Shaping an antibody Fv against the potassium binding protein Kbp

An aspartate in a loop of Kbp, a potassium binding protein from Pseudomonadota, offers an antibody both a negative charge and a stretch of backbone for hydrogen bonding. The Fv examined here was modelled across that loop and its neighbours. Every structure and outcome below is a computed prediction, untested by experiment.

Target: MGLFNFVKEAGEKLWDAVHGSDDQSKKLQEHINKLGLPGAENVNVKVEDGKAVVTGEGLSQELKEKILIAAGNVAGITAVDDQIKTTQSEPEARFYQVKKGDTLSAISKEMYGDANQYNKIFEANKPMLTSVDKIYPGQTLRIPQ

Starting Fv: VH: QVQLQESGPGLVKPSETLSLTCTVSGFSISDYRWHWVRQAPGKGLEWLGVIDYIGITYYNTPFTSRLTISVDTSKNQFSLKLSSVTAADTAVYYCARGEDFTFDHWGQGTLVTVSS VL: EIVLTQSPDFQSVTPKEKVTITCRASQSIGSILHWYQQKPDQSPKLLIKHASELASGIPSRFSGSGSGTDFTLTINSLEAEDAATYYCQQSLGYPFTFGQGTKLEIK

Predicted structure:
């Protein structure tokens, strides 16, 4: 459990400045539900002042991490409060904040010393990433071990 | 079938702005990265820059002060403006689709001549 | 910036011979290198992606190899239609760069 920081200006644009916390919470919940992640059906998200509080039980570490970055990679979200309870202790991924000019292969070279492992990063961020080319500055990515 | 077509004036005067548009059909422009590449007569290919699906650009270093790439999603088009042109900017200009780190679709190219 | 240096700049070749063209990167780029063919007055065409993967519709006489800094494009039995200029291109990171080109002509 913990607090994760995200880039406010980066991410999916789900609402504009006039939407209140209840509307933001609904839109974020719809966004998470649309991912179609098996086992995420009972995850609940709430938004208050740019912070997303994510609750749930019975999730794997990987599924939890995917939900956290899906919630945090939304424009207007600066932090995600992880209140998900996982079923077993599992290794945590590293996280990487995309910089202007990055490609997945450059990130792979930086994080693994091997540019050819970029597909490993891509798979670790599905279904939020739809192609190896669709990353953007300020996006947070899972970097699996 | 994906097609890219460059359009714009073939002749531009020195010190003016070169302006080109690439019209994309067969795919949504919002789904890919879009590049401009040029080729001076008898020379090799030179990458100019890219715009992504959220409007973020990256320009090749020699062009950072003169180049603007933009997108118009309502027209499924992206464009290039190169300011303060000289004869050295005479080239065939190509637009290209970026996919899987490659340029898998190219326009026909359009020759732009910079001359008085 | 990653500089790509091709060799040779120009080669005159007899049909049915094996042709090799090299591309050297100024730093390691893994396998993130691609090859293009450009015939006179035409747009470039993707031949090889990621050093060794043949692009769709490209004849099997074309192949690519290499990783790191040294890459090779091979044409195993040259056809007359293969007379063109060949470019390598890296996409490890921006700016993307091309090699200077290798022109093949048929004797």
């Amino acid at each position: 459990m913990g607090l994760f920081n995200f880039v406010k200006e980066a991410g999916e644009k789900l609402w504009d400045a006039v939407h209140g916390s209840d509307d933001q919470s609904k839109k974020l919940q719809e966004h998470i539900n649309k991912l179609g992640l098996p086992g995420a059906e009972n995850v609940n998200v709430k938004v208050e002042d740019g912070k997303a509080v994510v609750t749930g039980e019975g999730l794997s570490q990987e599924l939890k991490e995917k939900i956290l970055i899906a919630a945090g990679n939304v424009a207007g979200i600066t932090a995600v409060d992880d209140q998900i309870k996982t079923t077993q202790s599992e290794p945590e991924a590293r996280f990487y904040q995309v910089k202007k000019g990055d490609t997945l292969s450059a990130i792979s070279k930086e994080m693994y010393g091997d540019a050819n492992q970029y597909n490993k990063i891509f798979e670790a961020n599905k279904p939020m990433l739809t192609s190896v080319d669709k990353i953007y500055p300020g996006q947070t990515l899972r970097i699996p071990q | 079938q994906v097609q890219l077509q460059e359009s714009g004036p073939g002749l531009v005067k020195p010190s003016e702005t070169l302006s080109l548009t690439c019209t994309v059909s067969g795919f949504s422009i919002s789904d890919y990265r879009w590049h401009w590449v040029r080729q001076a007569p008898g020379k090799g290919l030179e990458w100019l820059g890219v715009i992504d699906y959220i409007g973020i650009t990256y320009y090749n270093t020699p062009f950072t002060s003169r180049l603007t790439i933009s997108v118009d999603t309502s027209k499924n088009q992206f464009s290039l403006k190169l300011s303060s042109v000289t004869a050295a900017d005479t080239a065939v200009y190509y637009c290209a689709r970026g996919e899987d780190f490659t340029f898998d679709h190219w326009g026909q190219g359009t020759l732009v001549t910079v001359s008085s | 910036e990653i500089v790509l240096t091709q060799s040779p700049d120009f080669q005159s070749v007899t049909p049915k011979e094996k042709v090799t063209i090299t591309c050297r990167a100024s730093q390691s780029i893994g396998s993130i290198l691609h090859w293009y063919q450009q015939k006179p007055d035409q747009s470039p065409k993707l031949l090889i992606k990621h050093a060794s993967e043949l692009a769709s519709g490209i004849p099997s006489r074309f192949s690519g190899s290499g990783s790191g800094t040294d890459f090779t494009l091979t044409i195993n039995s040259l056809e007359a239609e293969d007379a063109a200029t060949y470019y390598c291109q890296q996409s490890l990171g921006y700016p993307f760069t091309f090699g200077q080109g290798t022109k093949l002509e048929i004797k």

Numbering runs sequentially along each chain, not by an antibody scheme. Binder residues are marked VH or VL, and unmarked residues belong to Kbp.

At the start, VH Arg33 hydrogen bonded to the backbone of that aspartate, Asp133, and of Ile135, while VH Asp31 formed a salt bridge with Lys134. VH Phe101 lay against Thr103, Tyr118 and Val132, and the light chain met residues including Ser105, Lys109 and Asn116. Each mutant was compared with the working design, the best one so far.

VH Tyr58Phe + VL Gly30Asn, checked in silico, looked like a large downgrade. VH Tyr58 had rested on Gly101, and VL Gly30 had grazed Ala115 and Asn116. The mutant could not be placed reliably on Kbp. Losing a hydroxyl or losing glycine's backbone freedom might have been responsible, but the pair did not separate the two. Neither change was kept.

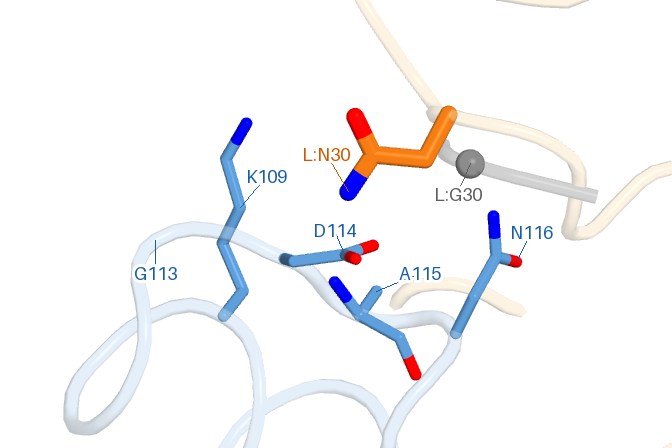
VL Gly30Asn near Kbp Ala115 and Asn116, with the old residue gray, the new side chain orange and target residues blue. The close-ups each come from a single predicted structure, whose polar contacts are dashed; the text goes by what most predictions agree on, which may be fewer bonds.

With VH Tyr53Thr + VH Ile54Thr, the binder was predicted to grip Kbp worse. VH Tyr53 had lain against Lys134 and hydrogen bonded to its backbone, while VH Ile54 had leaned on Tyr136. No trustworthy pose emerged, though two short, polar threonines would plausibly cover less of this loop. The starting design stayed.

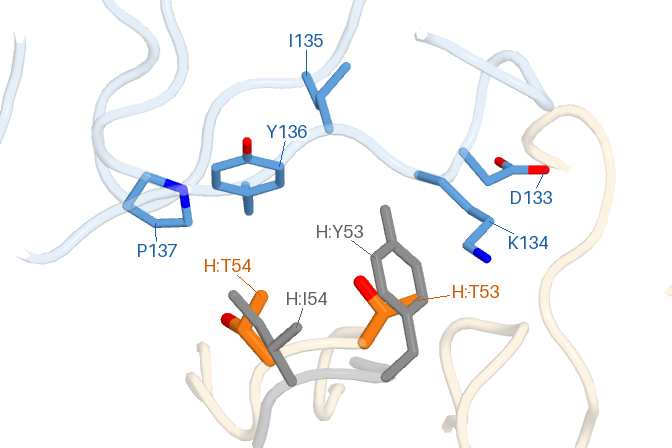
VH Tyr53Thr + VH Ile54Thr beside Kbp residues Asp133 through Pro137.

Predicted binding with VL Ile32Leu held about level. The isoleucine had touched Ser105 and Tyr118, whereas the leucine touched Ser105 and Ala115. Elsewhere, the light chain backbone gained hydrogen bonds to Ser105 and Ala106, and VH Thr57 lost its bond to Lys100. Reshaping this nonpolar side chain seemed to trade contacts of similar worth, and isoleucine was retained.

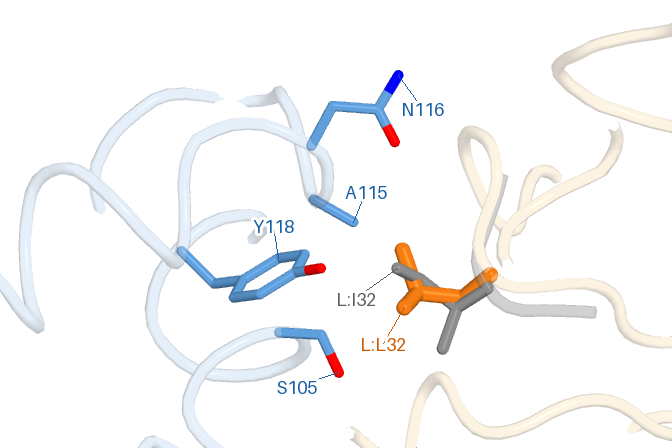
VL Ile32Leu among Kbp Ser105, Ala115 and Tyr118.

The VL Gln27Tyr mutant's modelled grip was far looser than before. The glutamine had only brushed Lys109, and the mutant's placement was uncertain, so the contacts did not explain a loss this large. The change was dropped.

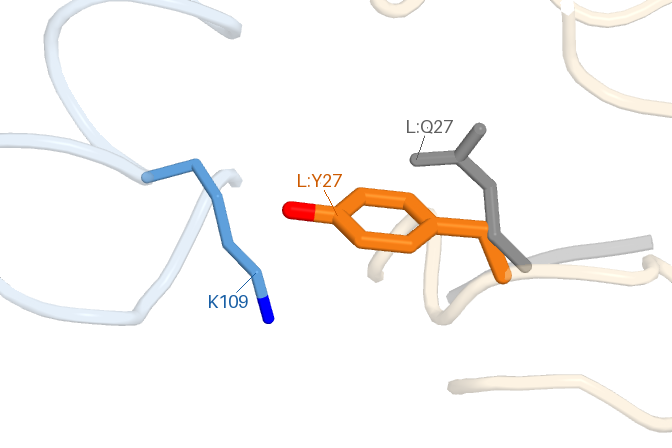
VL Gln27Tyr next to Kbp Lys109.

VH Glu99Lys gave a binder predicted to be on par with the working design. Both side chains made only glancing contact with Asp133. A positive charge near an aspartate might seem attractive, but this one formed no salt bridge. Meanwhile, VH Asp100 came close to the like charge of Asp133, and VH Phe101 left Thr103. Glutamate stayed.

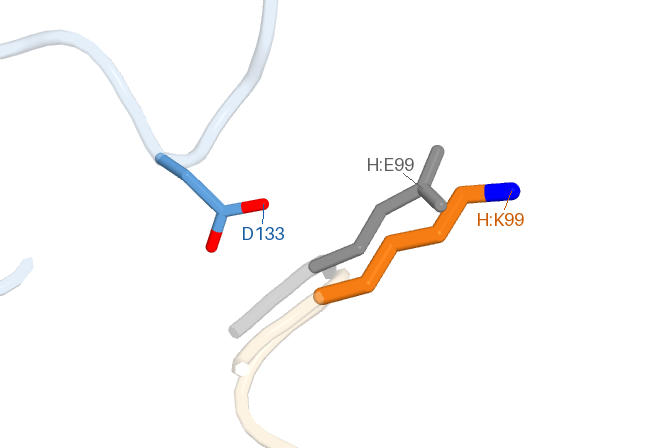
VH Glu99Lys near Kbp Asp133.

For the VH Tyr53Lys mutant, the computed strength of binding shrank sharply. The change removed the ring that had covered Lys134, and no dependable structure resulted. Lysine offers no flat face and would bring a positive charge toward Kbp's own lysine, either of which could have contributed. It was not carried forward.

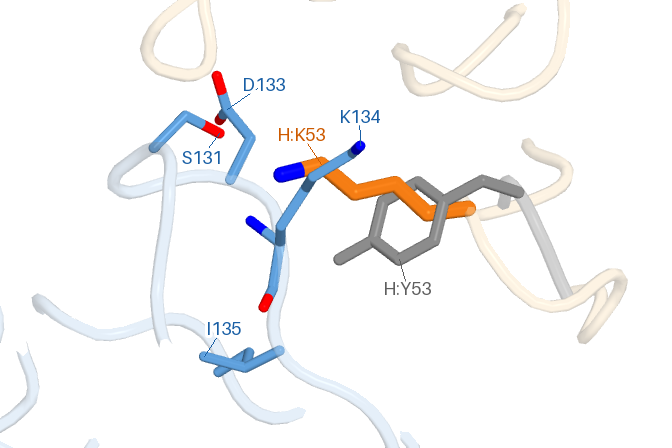
VH Tyr53Lys laid onto the earlier design's pose, with Kbp Asp133, Lys134 and Ile135.

Evaluated computationally, VH Arg33Trp + VH Ile54Tyr looked like a severe downgrade. The arginine had bonded to the backbone of Asp133 and Ile135, and the isoleucine had sat against Tyr136. The new contacts could not be established. The large rings may have crowded the loop, although neither could be blamed individually, and both were discarded.

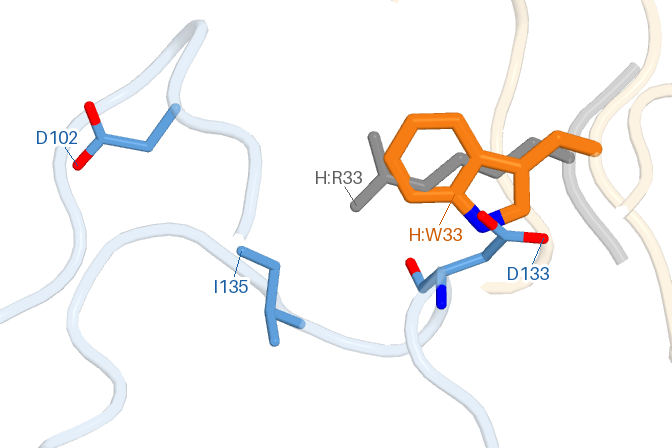
VH Arg33Trp facing Kbp Asp133 and Ile135.

With VH Tyr53Phe, the Fv was predicted to grip the target better. Removing the hydroxyl ended the hydrogen bond to the Lys134 backbone, but the ring now spread its contact over Lys134, Ile135 and Tyr136. Together with the threonine and lysine mutants, this suggested that the aromatic face was the useful part of tyrosine, and that it settled better without a polar tip. This mutant became the working design.

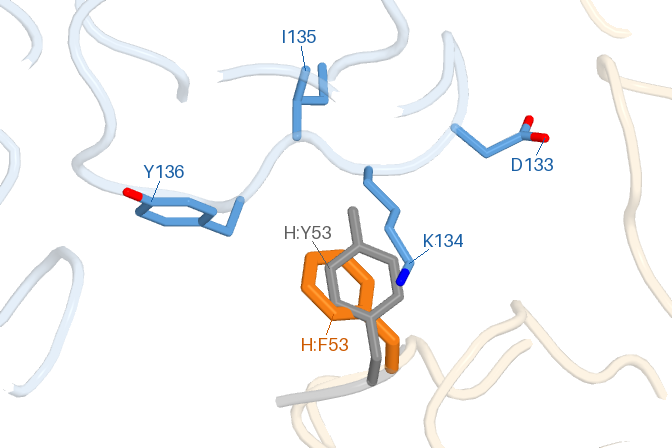
VH Tyr53Phe alongside Kbp Lys134, Ile135 and Tyr136.

Computed binding with VL Ile29Ala + VL Leu92Thr worsened greatly. VL Ile29 had skimmed Ala115, and alanine made no lasting contact. VL Thr92 preserved the leucine's backbone hydrogen bonds to Thr103, Ser105 and Ala106, but lost its packing against Ser105 and Lys109. The bond from VL His50 to Tyr118 also disappeared. The smaller side chains may have loosened this side of the interface, though their separate shares were unknown. Both changes were rejected.

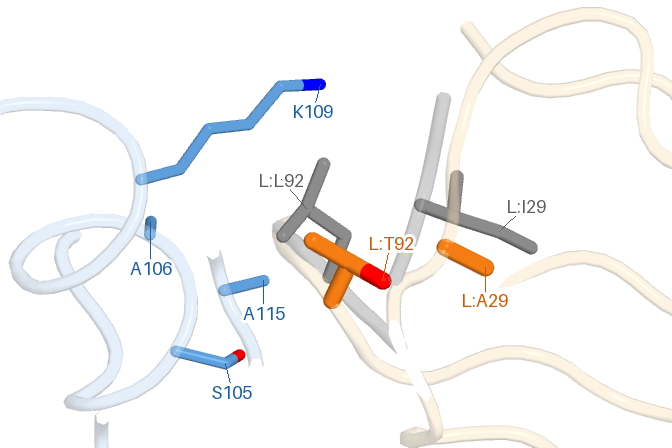
VL Ile29Ala + VL Leu92Thr with Kbp Ser105, Ala106, Lys109 and Ala115.

The VH Arg33Asn + VL His50Val mutant's predicted grip was tighter than before. Asparagine kept the hydrogen bond to the Asp133 backbone and gave up the one to Ile135. Valine replaced histidine's hydrogen bond to Tyr118 with nonpolar contact, which suits an aromatic ring. VH Tyr58 gained a bond to the Gly101 backbone, while the VH Asp31 salt bridge and the VH Thr57 bond to Lys100 were lost. The gain could be assigned only to the pair, and both were carried forward.

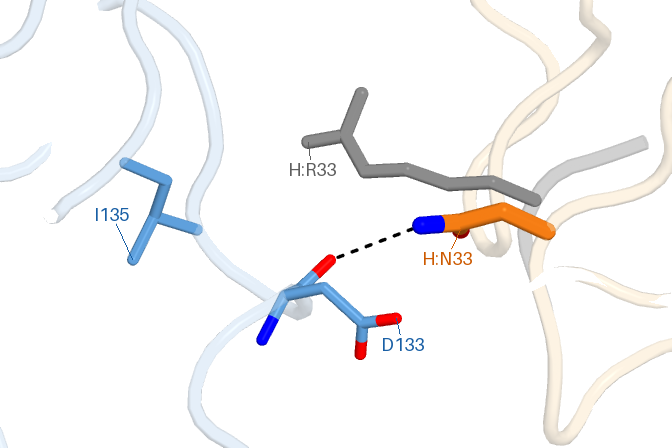
VH Arg33Asn opposite Kbp Asp133 and Ile135.

VH Gly98Leu was predicted to make a better binder than the working design. Glycine had scarcely reached Asp133, whereas leucine pressed against it, probably filling empty space beside the loop. VH Thr57 recovered its bond to Lys100, although VH Tyr58 lost contact with that lysine and its bond to Gly101. Leucine joined the working design.

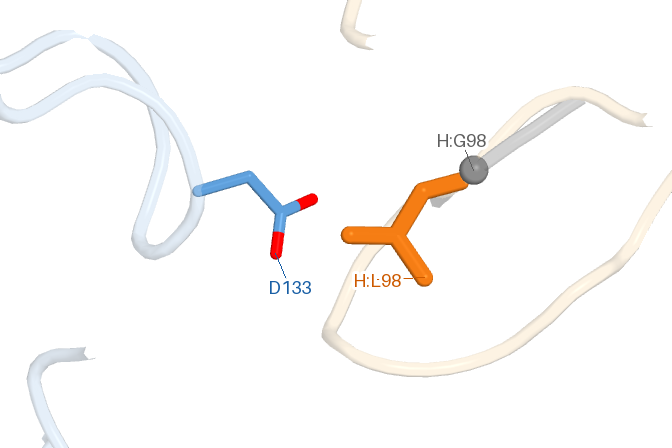
VH Gly98Leu beside Kbp Asp133.

For the VH Asn33Tyr mutant, the expected strength of binding fell steeply. Asparagine had bonded only to the Asp133 backbone. Tyrosine bonded to the backbones of both Asp133 and Ile135 and also lay against Asp133 and Lys134, so the contacts did not account for the loss. A bulky ring here may have carried a cost in strain or buried polar groups, which would also fit the earlier tryptophan pair. Asparagine remained.

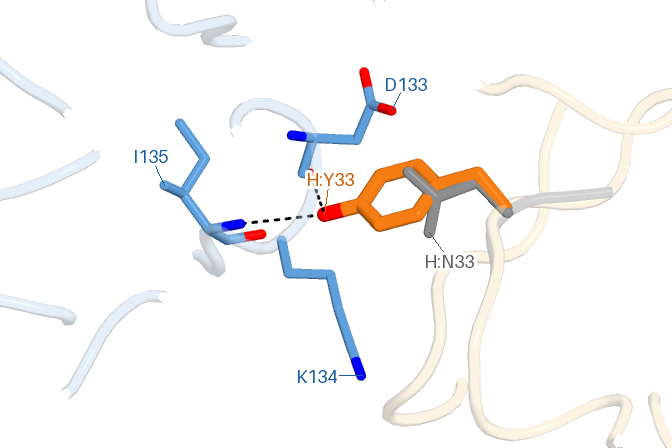
VH Asn33Tyr with Kbp Asp133, Lys134 and Ile135.

In the model, VL Ile32Phe looked like a wash. Phenylalanine kept isoleucine's contacts with Ser105 and Tyr118 and added Ala115. Gains elsewhere came with losses, including the contact of VH Phe53 with Tyr136. As with leucine, the position seemed to accept a different hydrophobic shape without rewarding it, and the working design was unchanged.

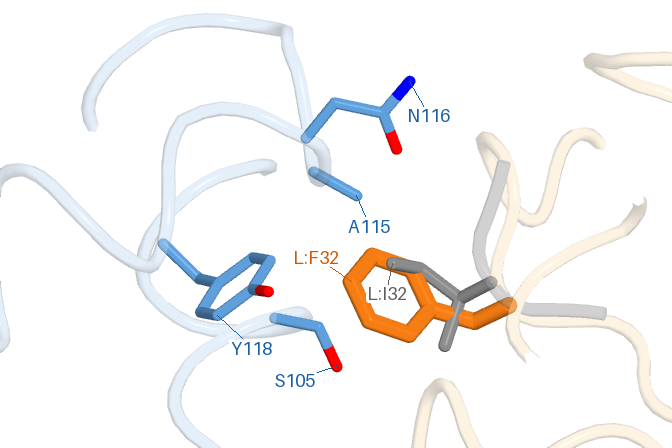
VL Ile32Phe near Kbp Ser105, Ala115 and Tyr118.

With VH Asp52Asn, the modelled binder gripped Kbp better. The aspartate had made no consistent contact, and asparagine only brushed Ile135 and Tyr136. Among other shifts, VH Tyr58 returned to Lys100 and VL Leu92 settled against Ala106. Because the change removed a charge while preserving size, it may have eased repulsion from Asp133 or the cost of shielding a carboxylate from water. It was adopted.

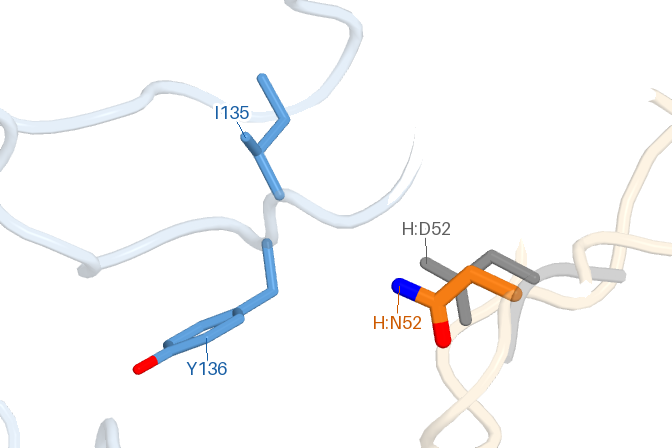
VH Asp52Asn near Kbp Ile135 and Tyr136.

Binding with VL Tyr94Ser was predicted to worsen by a wide margin. The tyrosine had covered Gly101, and the two backbones had shared a hydrogen bond. Serine kept only a faint contact. Glycine leaves its backbone open to a flat ring, so tyrosine may have both supplied packing and held the loops in position for bonding. Tyrosine was kept.

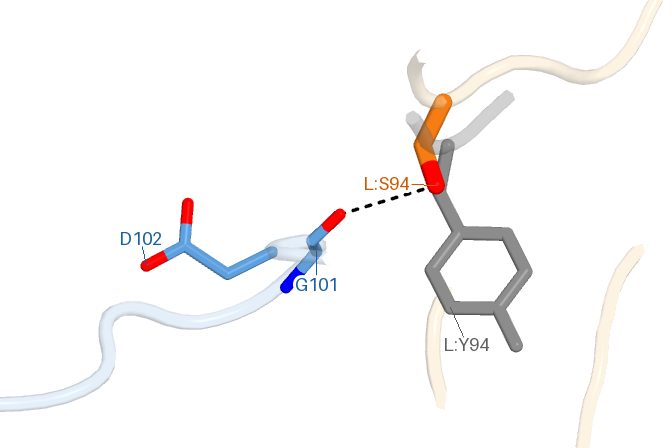
VL Tyr94Ser next to Kbp Gly101 and Asp102.

The best design overall carried VH Arg33Asn + VH Asp52Asn + VH Tyr53Phe + VH Gly98Leu + VL His50Val. It was predicted to bind far better than the start, and its interface was modelled with confidence.

Final Fv: VH: QVQLQESGPGLVKPSETLSLTCTVSGFSISDYNWHWVRQAPGKGLEWLGVINFIGITYYNTPFTSRLTISVDTSKNQFSLKLSSVTAADTAVYYCARLEDFTFDHWGQGTLVTVSS VL: EIVLTQSPDFQSVTPKEKVTITCRASQSIGSILHWYQQKPDQSPKLLIKVASELASGIPSRFSGSGSGTDFTLTINSLEAEDAATYYCQQSLGYPFTFGQGTKLEIK

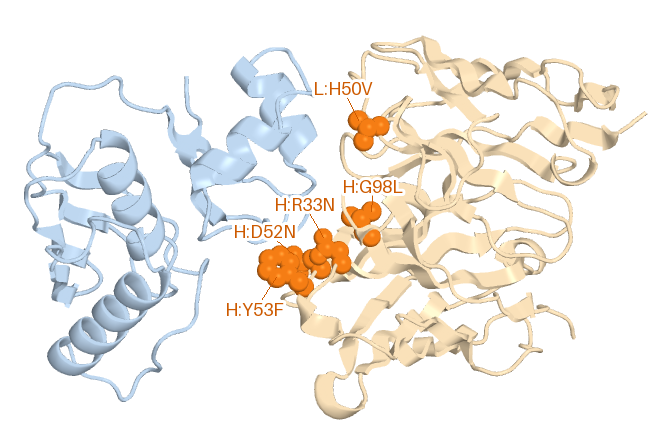
The final complex, with Kbp pale blue, the Fv pale orange and side chains that differ from the start as orange spheres.

Along the Kbp loop from Asp133 to Pro137, the predictions favored mostly neutral, closely fitting side chains: phenylalanine at VH 53, leucine at VH 98 and asparagine at VH 52. They also favored asparagine at VH 33, bonded to the Asp133 backbone, in combination with valine at VL 50 against Tyr118. VH Ile54 and VH Ile56 covered Tyr136 and Pro137, while the backbones of VH Asp100 and VH Phe101 held Asp133.

The rest of the favored interface had tyrosines at VH 58 and VL 94 over Gly101, the VH Phe101 ring on Tyr118 and Val132, VL Leu92 against Ser105 and Ala106, and VL Ser31 bonded to Asn116. Isoleucine, leucine and phenylalanine served about equally at VL 32. The predictions argued against tyrosine at VH 33 or VL 27, lysine at VH 53, serine at VL 94, and shortening VL 29 and VL 92 together. On this surface, they appeared to value a side chain's fit above extra hydrogen bonds.